The target is a tetratricopeptide repeat protein from Haemophilus influenzae.

Target sequence: MEAANKGDYQTALKLLQPLAAQGHAKAQFNLGTMYHNGEGVKRDLSKAKEWLRKACDKDNKKARDTLKM

Starting nanobody, numbered sequentially along its chain: QVQLVESGGGLVQAGGSLRLSCAASGRTSSDFTYGWFRQAPGKERDIVAAILPSEGLTYYADSVKGRFTISRDNAKNTVYLQMNSLKPEDTAVYYCNAVDIYLPVSRRRFSWGQGTQVTVSS

Folding the sequences together gives this model.
């Protein structure tokens, strides 16, 4: 299971990073949660908040809820 | 698990067109994001285009924008990549990918097809 998870993290980054940069709120939310949990990237709460805030500015309710945590 | 089968690749001259298909079967979902990725020899597999479930929102890499169009037919569980104005630089194995991006990464399952070769001659 570990080897499959490494490939899945890299695939997620290749998909989510450009979508998040393009402004897709769902991708920004997912990228933020990856930084929040240290999934495929080093855990970084500052980057997590930055991406989640961008998702919230796009009216993503789930991002607003996550920021309250 | 969802199974993905790519088809439609082949040899085409520069300036030509091809339409790739990605047929999904098994545990499909209208909530999947589909992506087309490609890998040229000696290079990393990189994203080409993606189509999100809601409202048909799409993404295109700068190198293909204006030439490629991704679309989906949820009734047939099939995703297409219309490739126009093909260039030799587009030569690669093209892979379809499916994922529900709302799931946590630990539960997110990325499914890949076997790939279909596209060769563009000058």
């Amino acid at each position: 299971m570990e080897a499959a998870n490494k490939g899945d993290y890299q695939t997620a980054l290749k998909l989510l990073q450009p979508l998040a940069a393009q402004g897709h709120a769902k991708a920004q939310f997912n990228l933020g949660t990856m930084y929040h949990n240290g999934e495929g990237v080093k855990r970084d709460l500052s980057k997590a908040k930055e991406w989640l805030r961008k998702a919230c500015d796009k009216d993503n309710k789930k991002a607003r809820d996550t920021l309250k945590m | 698990q969802v199974q993905l089968v790519e088809s439609g690749g082949g040899l085409v001259q520069a300036g030509g067109s091809l339409r790739l298909s990605c047929a999904a079967s098994g545990r499909t979902s209208s909530d999947f994001t589909y992506g087309w990725f490609r890998q040229a020899p000696g290079k990393e597999r990189d994203i080409v285009a993606a189509i999100l479930p809601s409202e048909g929102l799409t993404y295109y890499a700068d190198s293909v924008k204006g030439r490629f169009t991704i679309s989906r037919d949820n009734a047939k569980n099939t995703v297409y990549l219309q490739m126009n104005s093909l260039k030799p630089e587009d030569t690669a194995v093209y892979y379809c990918n499916a994922v529900d991006i709302y799931l946590p990464v630990s539960r997110r399952r990325f499914s890949w097809g076997q790939g279909t070769q596209v060769t563009v001659s000058s």

All structures here are predicted, and every verdict on binding is computed from them rather than measured.

What does T33S/Y59P/I101V/S106N do to the starting nanobody, the first reference? Its Tyr59, in CDR2, rests against target Pro18, Leu19 and Gln22, and the backbone of its Ile101, in CDR3, hydrogen-bonds to target Asn30. Binder Thr33 grazes target Leu15, while binder Ser106 has no steady partner.

Result: The mutant is a poorer predicted binder and is set aside. It cannot be placed reliably on the target. Proline may remove useful contact at position 59, but the four substitutions cannot be judged separately.

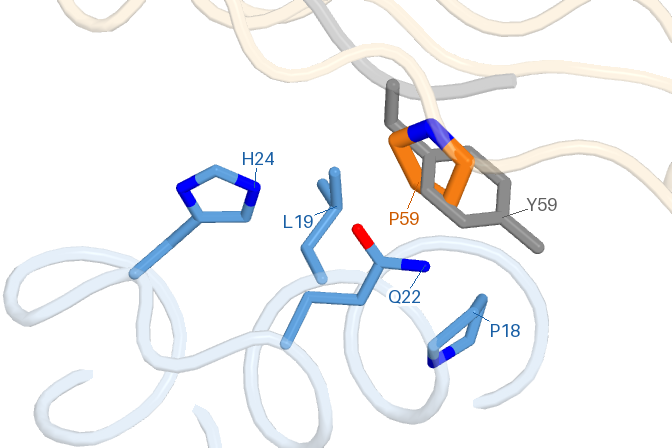
Y59P beside target Pro18, Leu19, Gln22 and His24, with the old side chain gray, the new one orange and target residues blue. Dashes in these pictures mark polar contacts in a single prediction; the description keeps to bonds found in a majority of the models.

What happens with S106H alone, at a CDR3 serine that makes no lasting contact with the target?

Result: The substitution is predicted to be tolerated, and the reference stays. Histidine finds no partner either, which probably explains the indifference. Elsewhere, binder Tyr59 loses touch with target Gln22.

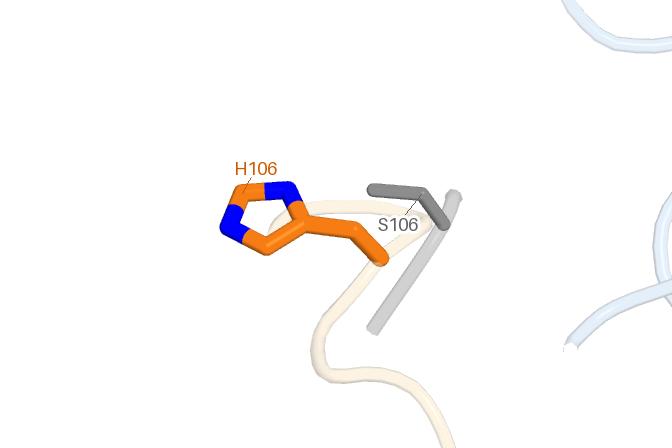
S106H, with no target residue near enough to draw.

How does T58Y fare, placing an aromatic ring where a CDR2 threonine only brushes target Gln22 and His24?

Result: Predicted binding is about the same, so threonine stays. The tyrosine merely skims target Gln22, suggesting that its bulk goes unused. Binder Phe37 gains contact with target Thr11, while binder Tyr59 loses target Gln22.

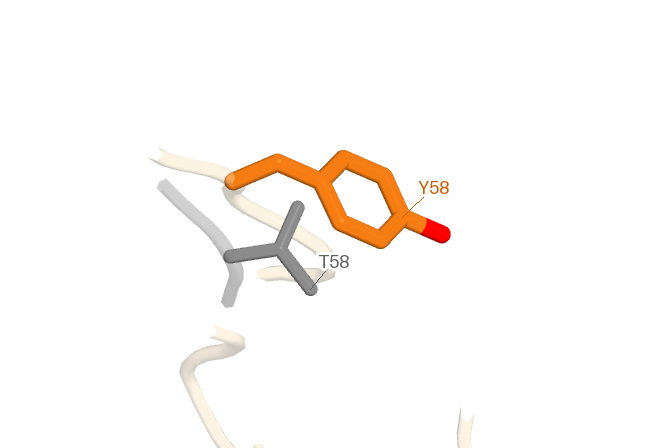
T58Y, with no target residue close enough to show.

Does it matter if S106P stiffens CDR3 at the binder serine that lacks a steady partner?

Result: Proline is predicted to be tolerated, but is not carried forward. It makes no stable contact either, and the loop appears to accept a more restricted backbone here.

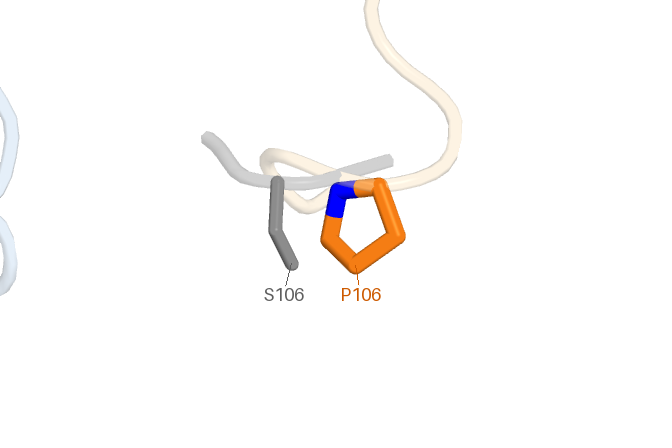
S106P, with no target residue within drawing range.

What comes of S54A/Y59D/R109N/F110L? Binder Tyr59 lies against target Pro18, Leu19 and Gln22, and binder Phe110, in CDR3, against target Asp8, Thr11 and Ala12. Binder Ser54 and Arg109 lightly touch target Lys26 and Asp8, respectively.

Result: The combination is predicted to be damaging and is dropped. No dependable binding geometry emerges. Putting a charged aspartate against a largely nonpolar patch could be costly, as could losing the ring at position 110, but neither effect is isolated.

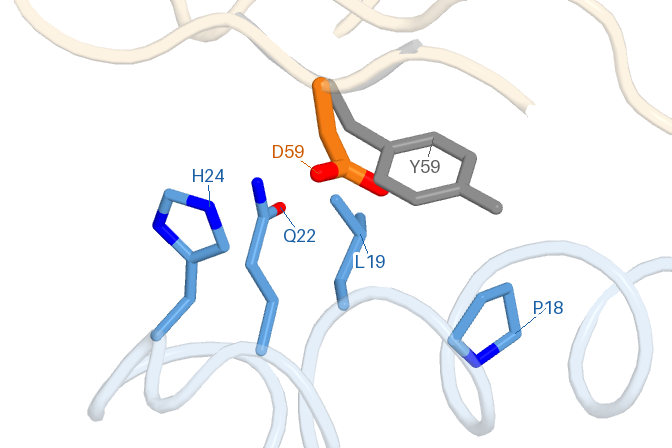
Y59D, laid onto the reference's pose, with target Pro18, Leu19, Gln22 and His24.

What if L52I moves the side-chain branch of the CDR2 leucine that sits against target Leu19?

Result: The mutant is neither a better nor a poorer predicted binder, and leucine remains. Isoleucine keeps target Leu19 and adds His24, while binder Phe37 and Glu55 reach target Thr11 and His24, respectively. Either aliphatic shape seems to serve, and the added contacts bring no evident benefit.

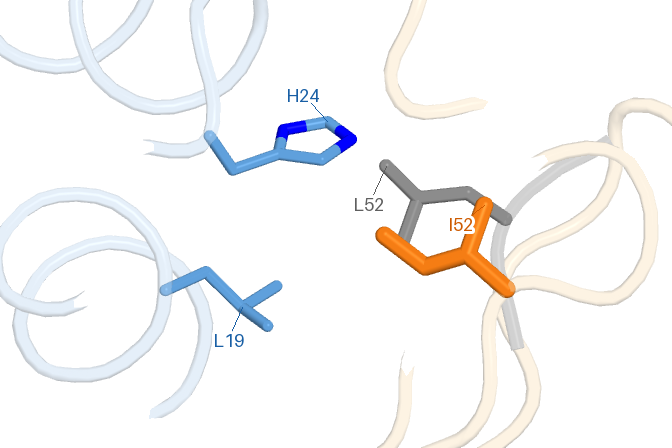
L52I beside target Leu19 and His24.

How does the binder respond to Y59M, which puts a flexible chain in place of the ring touching target Pro18, Leu19 and Gln22?

Result: This mutant is a better predicted binder and becomes the reference. Methionine keeps the same partners and may mould to this helical surface more easily than a rigid ring. Contacts also shift farther away: binder Phe37 gains target Thr11, binder Ile47 moves from target Leu15 to Lys14, and binder Val105 trades target Glu39 for Asn30. The gain may therefore partly reflect a resettling of the whole interface.

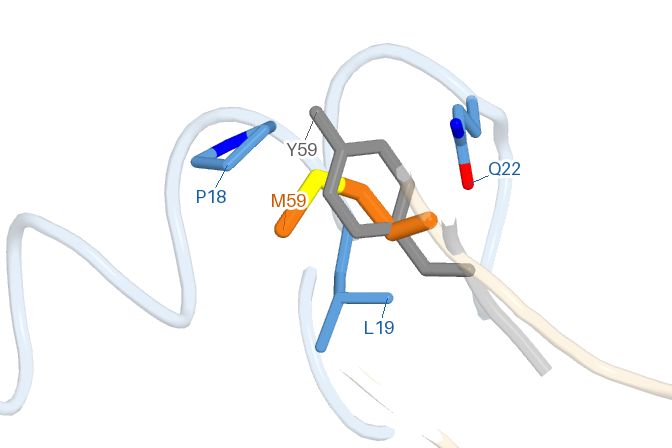
Y59M against target Pro18, Leu19 and Gln22.

What is the effect of R109G? In the new reference, Arg109 of CDR3 touches target Glu2, Ala4 and Asp8, forming salt bridges with both acids.

Result: The substitution is predicted to be damaging, so arginine stays. Glycine scarcely reaches the two acids. Binder Phe110 loses its backbone hydrogen bond to target Asp8 and binder Val105 loses target Asn30, although binder Ile101 gains target Leu16. Lost charge pairing and a looser loop are both plausible causes.

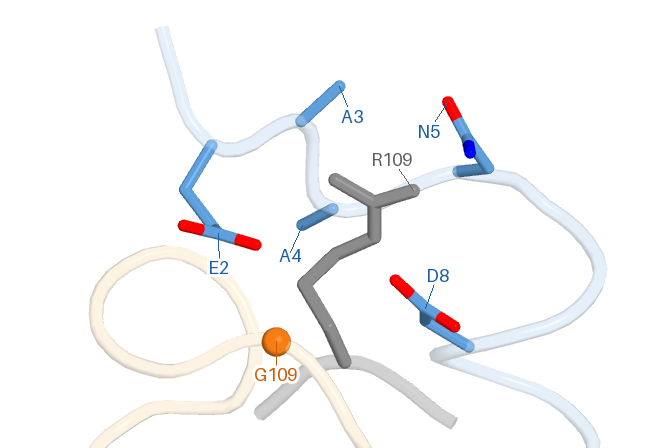
R109G near target Glu2, Ala3, Ala4, Asn5 and Asp8.

What follows from I101W, which enlarges a CDR3 residue that leans on target Lys26 and hydrogen-bonds through its backbone to target Asn30?

Result: Tryptophan gives a poorer predicted binder and is not kept. The mutant's position on the target is uncertain, so new contacts cannot be assigned. The broad indole ring may be too large for the space that isoleucine occupies.

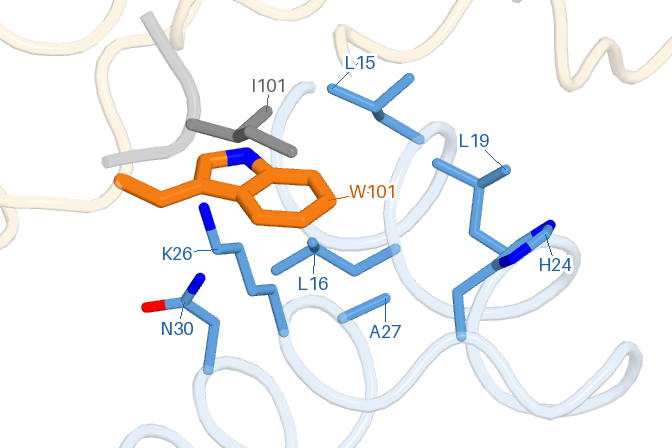
I101W among target Leu15, Leu16, Leu19, Lys26 and Asn30.

How does L57F compare with the reference, in which this CDR2 leucine rests on target His24?

Result: Phenylalanine is predicted to be tolerated, leaving the reference unchanged. It meets the same histidine, which suggests that a ring offers nothing here beyond what an aliphatic side chain supplies.

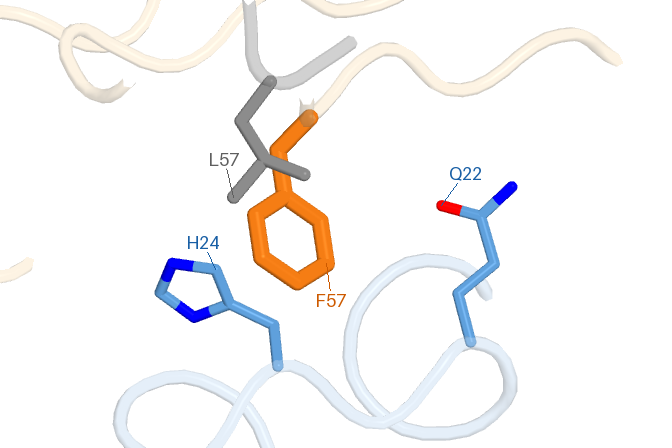
L57F beside target Gln22 and His24.

What does V105L/S106V/R107H/F110N do to CDR3? Binder Val105 touches target Tyr9, Asn30 and Met34, binder Ser106 shares a backbone-to-backbone hydrogen bond with target Ala4, and binder Arg107 touches target Met1. Binder Phe110 covers target Asp8, Thr11 and Ala12, with a backbone hydrogen bond to that aspartate.

Result: The mutant is a far poorer predicted binder and is discarded. It has no convincing placement on the target. Replacing the phenyl ring with a small polar amide is a reasonable suspect, though the other substitutions may contribute.

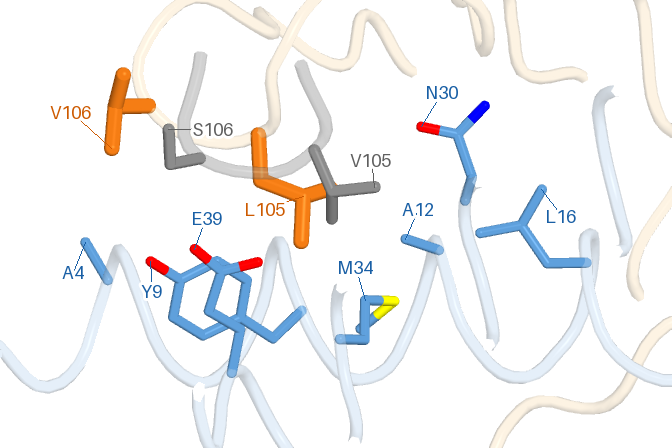
V105L/S106V with target Ala4, Tyr9, Asn30, Met34 and Glu39.

And what of A50V/L57W/V105P/F110Y? In CDR2, Ala50 grazes target Leu15 and Leu57 meets target His24. In CDR3, Val105 contacts target Tyr9, Asn30 and Met34, and Phe110 lies over target Asp8, Thr11 and Ala12.

Result: This set is predicted to be severely damaging, and the reference holds. The modelled complex is too uncertain to interpret. Extra bulk at positions 50, 57 or 110 might crowd the interface, but no single substitution can be blamed.

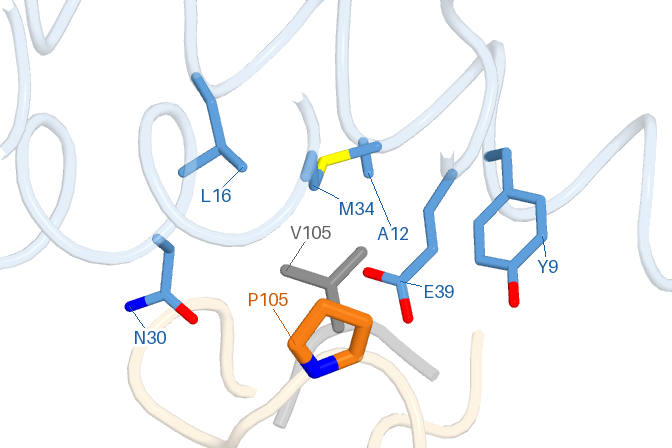
V105P near target Tyr9, Asn30, Met34 and Glu39.

How does L57I/I101L/V105P/R109K turn out? Binder Leu57 touches target His24, binder Ile101 engages target Lys26 and Asn30, binder Val105 meets target Tyr9, Asn30 and Met34, and binder Arg109 pairs with target Glu2 and Asp8.

Result: The combination is predicted to be advantageous, and all four substitutions join Y59M in the reference. Binder Ile57 keeps target His24, Leu101 lies against target Leu15 and Leu16, Pro105 touches target Tyr9 and Glu39, and Lys109 only brushes target Glu2. Binder Phe37 gains target Lys14 and Leu15, while binder Met59 loses target Gln22 and binder Phe110 loses its hydrogen bond.

Closer packing among the leucines may outweigh the lost polar contacts, though the credit belongs to the set. Since V105P also appears in the previous mutant, proline at this position is evidently not harmful in every setting.

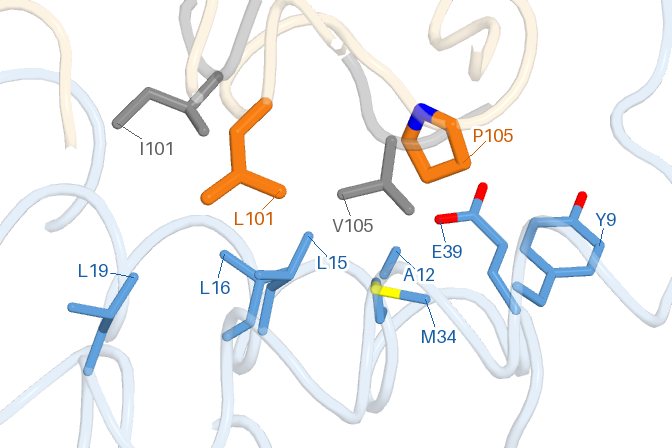
V105P/I101L with target Tyr9, Leu15, Leu16, Met34 and Glu39.

What happens when L101S puts a small polar residue in place of the binder leucine now touching target Leu15 and Leu16?

Result: Serine makes a much poorer predicted binder, with no trustworthy docked arrangement, and leucine is retained. Serine probably cannot cover the nonpolar patch. Together with the tryptophan mutant, this suggests that position 101 needs a hydrophobic side chain of moderate size.

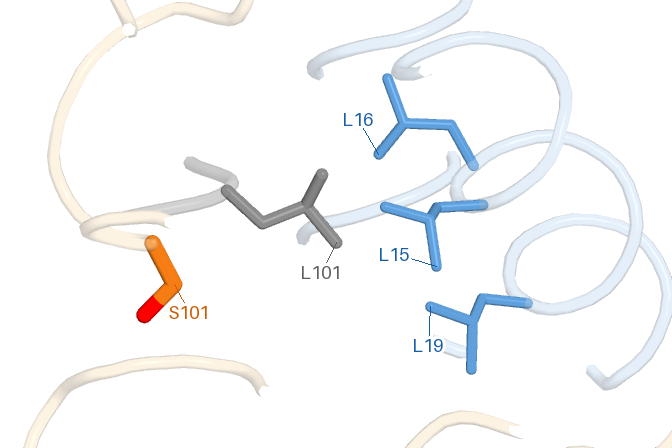
L101S, laid onto the reference's pose, with target Leu15, Leu16 and Leu19.

What does R108M change, removing the charge from a CDR3 residue that lies against target Ala12?

Result: Methionine is predicted to be strongly advantageous, and this mutant becomes the reference. The new side chain rests on target Asn30. Binder Thr33 and Leu52 gain target Leu15 and His24, respectively, and the backbone of binder Thr58 hydrogen-bonds to target Gln22. Binder Phe37 lets go of target Leu15, and binder Pro105 of target Tyr9 and Glu39.

The arginine has no salt bridge to the target in the previous reference, so a neutral chain may avoid the cost of burying an unpaired charge. Its neighbour at position 109, by contrast, has acids within reach.

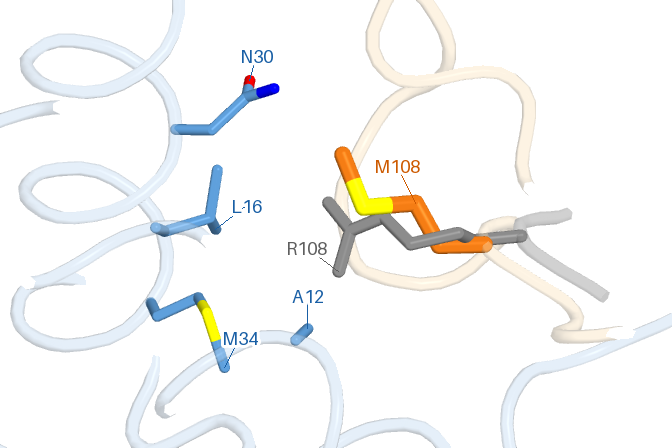
R108M among target Ala12, Leu16, Asn30 and Met34.

How does S106D fare, adding a negative charge where the binder's backbone hydrogen-bonds to the backbone of target Ala4?

Result: Aspartate is predicted to be tolerated and is not adopted. The hydrogen bond persists, presumably because it needs no particular side chain. The new charge sits near target Glu39 without an evident penalty.

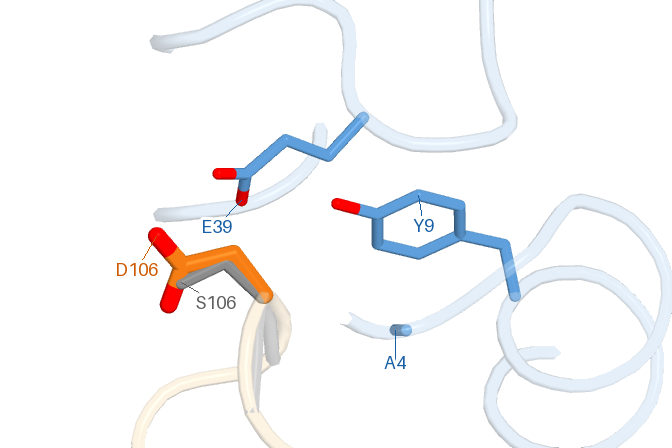
S106D near target Ala4, Tyr9 and Glu39.

Which design is best overall? It carries L57I/Y59M/I101L/V105P/R108M/R109K and is a far better predicted binder than the start, with a confidently modelled interface.

Final sequence: QVQLVESGGGLVQAGGSLRLSCAASGRTSSDFTYGWFRQAPGKERDIVAAILPSEGITMYADSVKGRFTISRDNAKNTVYLQMNSLKPEDTAVYYCNAVDLYLPPSRMKFSWGQGTQVTVSS

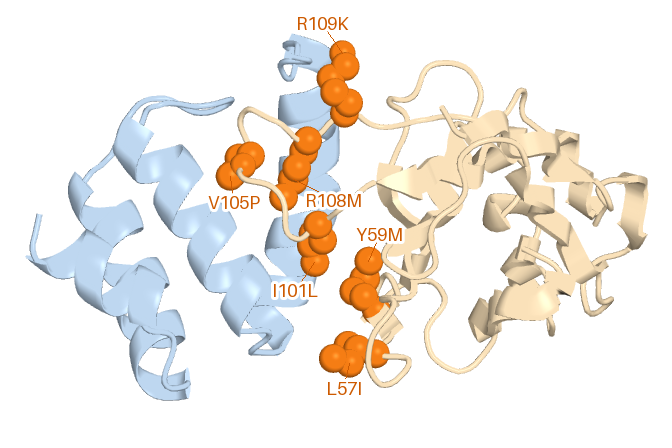
The whole final complex, with the target pale blue, the binder pale orange and side chains that differ from the start as orange spheres.

What does this target want from a binder? The predictions favor medium-sized nonpolar side chains against its helices: binder Met59 on target Pro18, Leu19 and Gln22, binder Leu101 on target Leu15 and Leu16, and binder Met108 on target Asn30. Single substitutions support each of these. They also appear to favor a positive residue at binder position 109, where the final lysine forms a salt bridge with target Asp8.

Binder Phe110 covers target Asp8, Thr11, Ala12 and Leu15 and seems worth keeping, although its replacements all come with other changes. Binder Pro105, likewise never tested alone, ends up against target Asn30, Thr33 and Met34. The unchanged framework also takes part in the model, with Glu44 and Asp46 pairing with target Lys14, and Phe37, Ile47 and Trp112 lining the same helix.

The predictions leave room for variety at binder position 106, for either leucine or isoleucine at 52, and for a phenyl ring at 57. They argue against a very bulky or small polar residue at 101, arginine at 108 and glycine at 109, and, less certainly, against proline or aspartate at 59.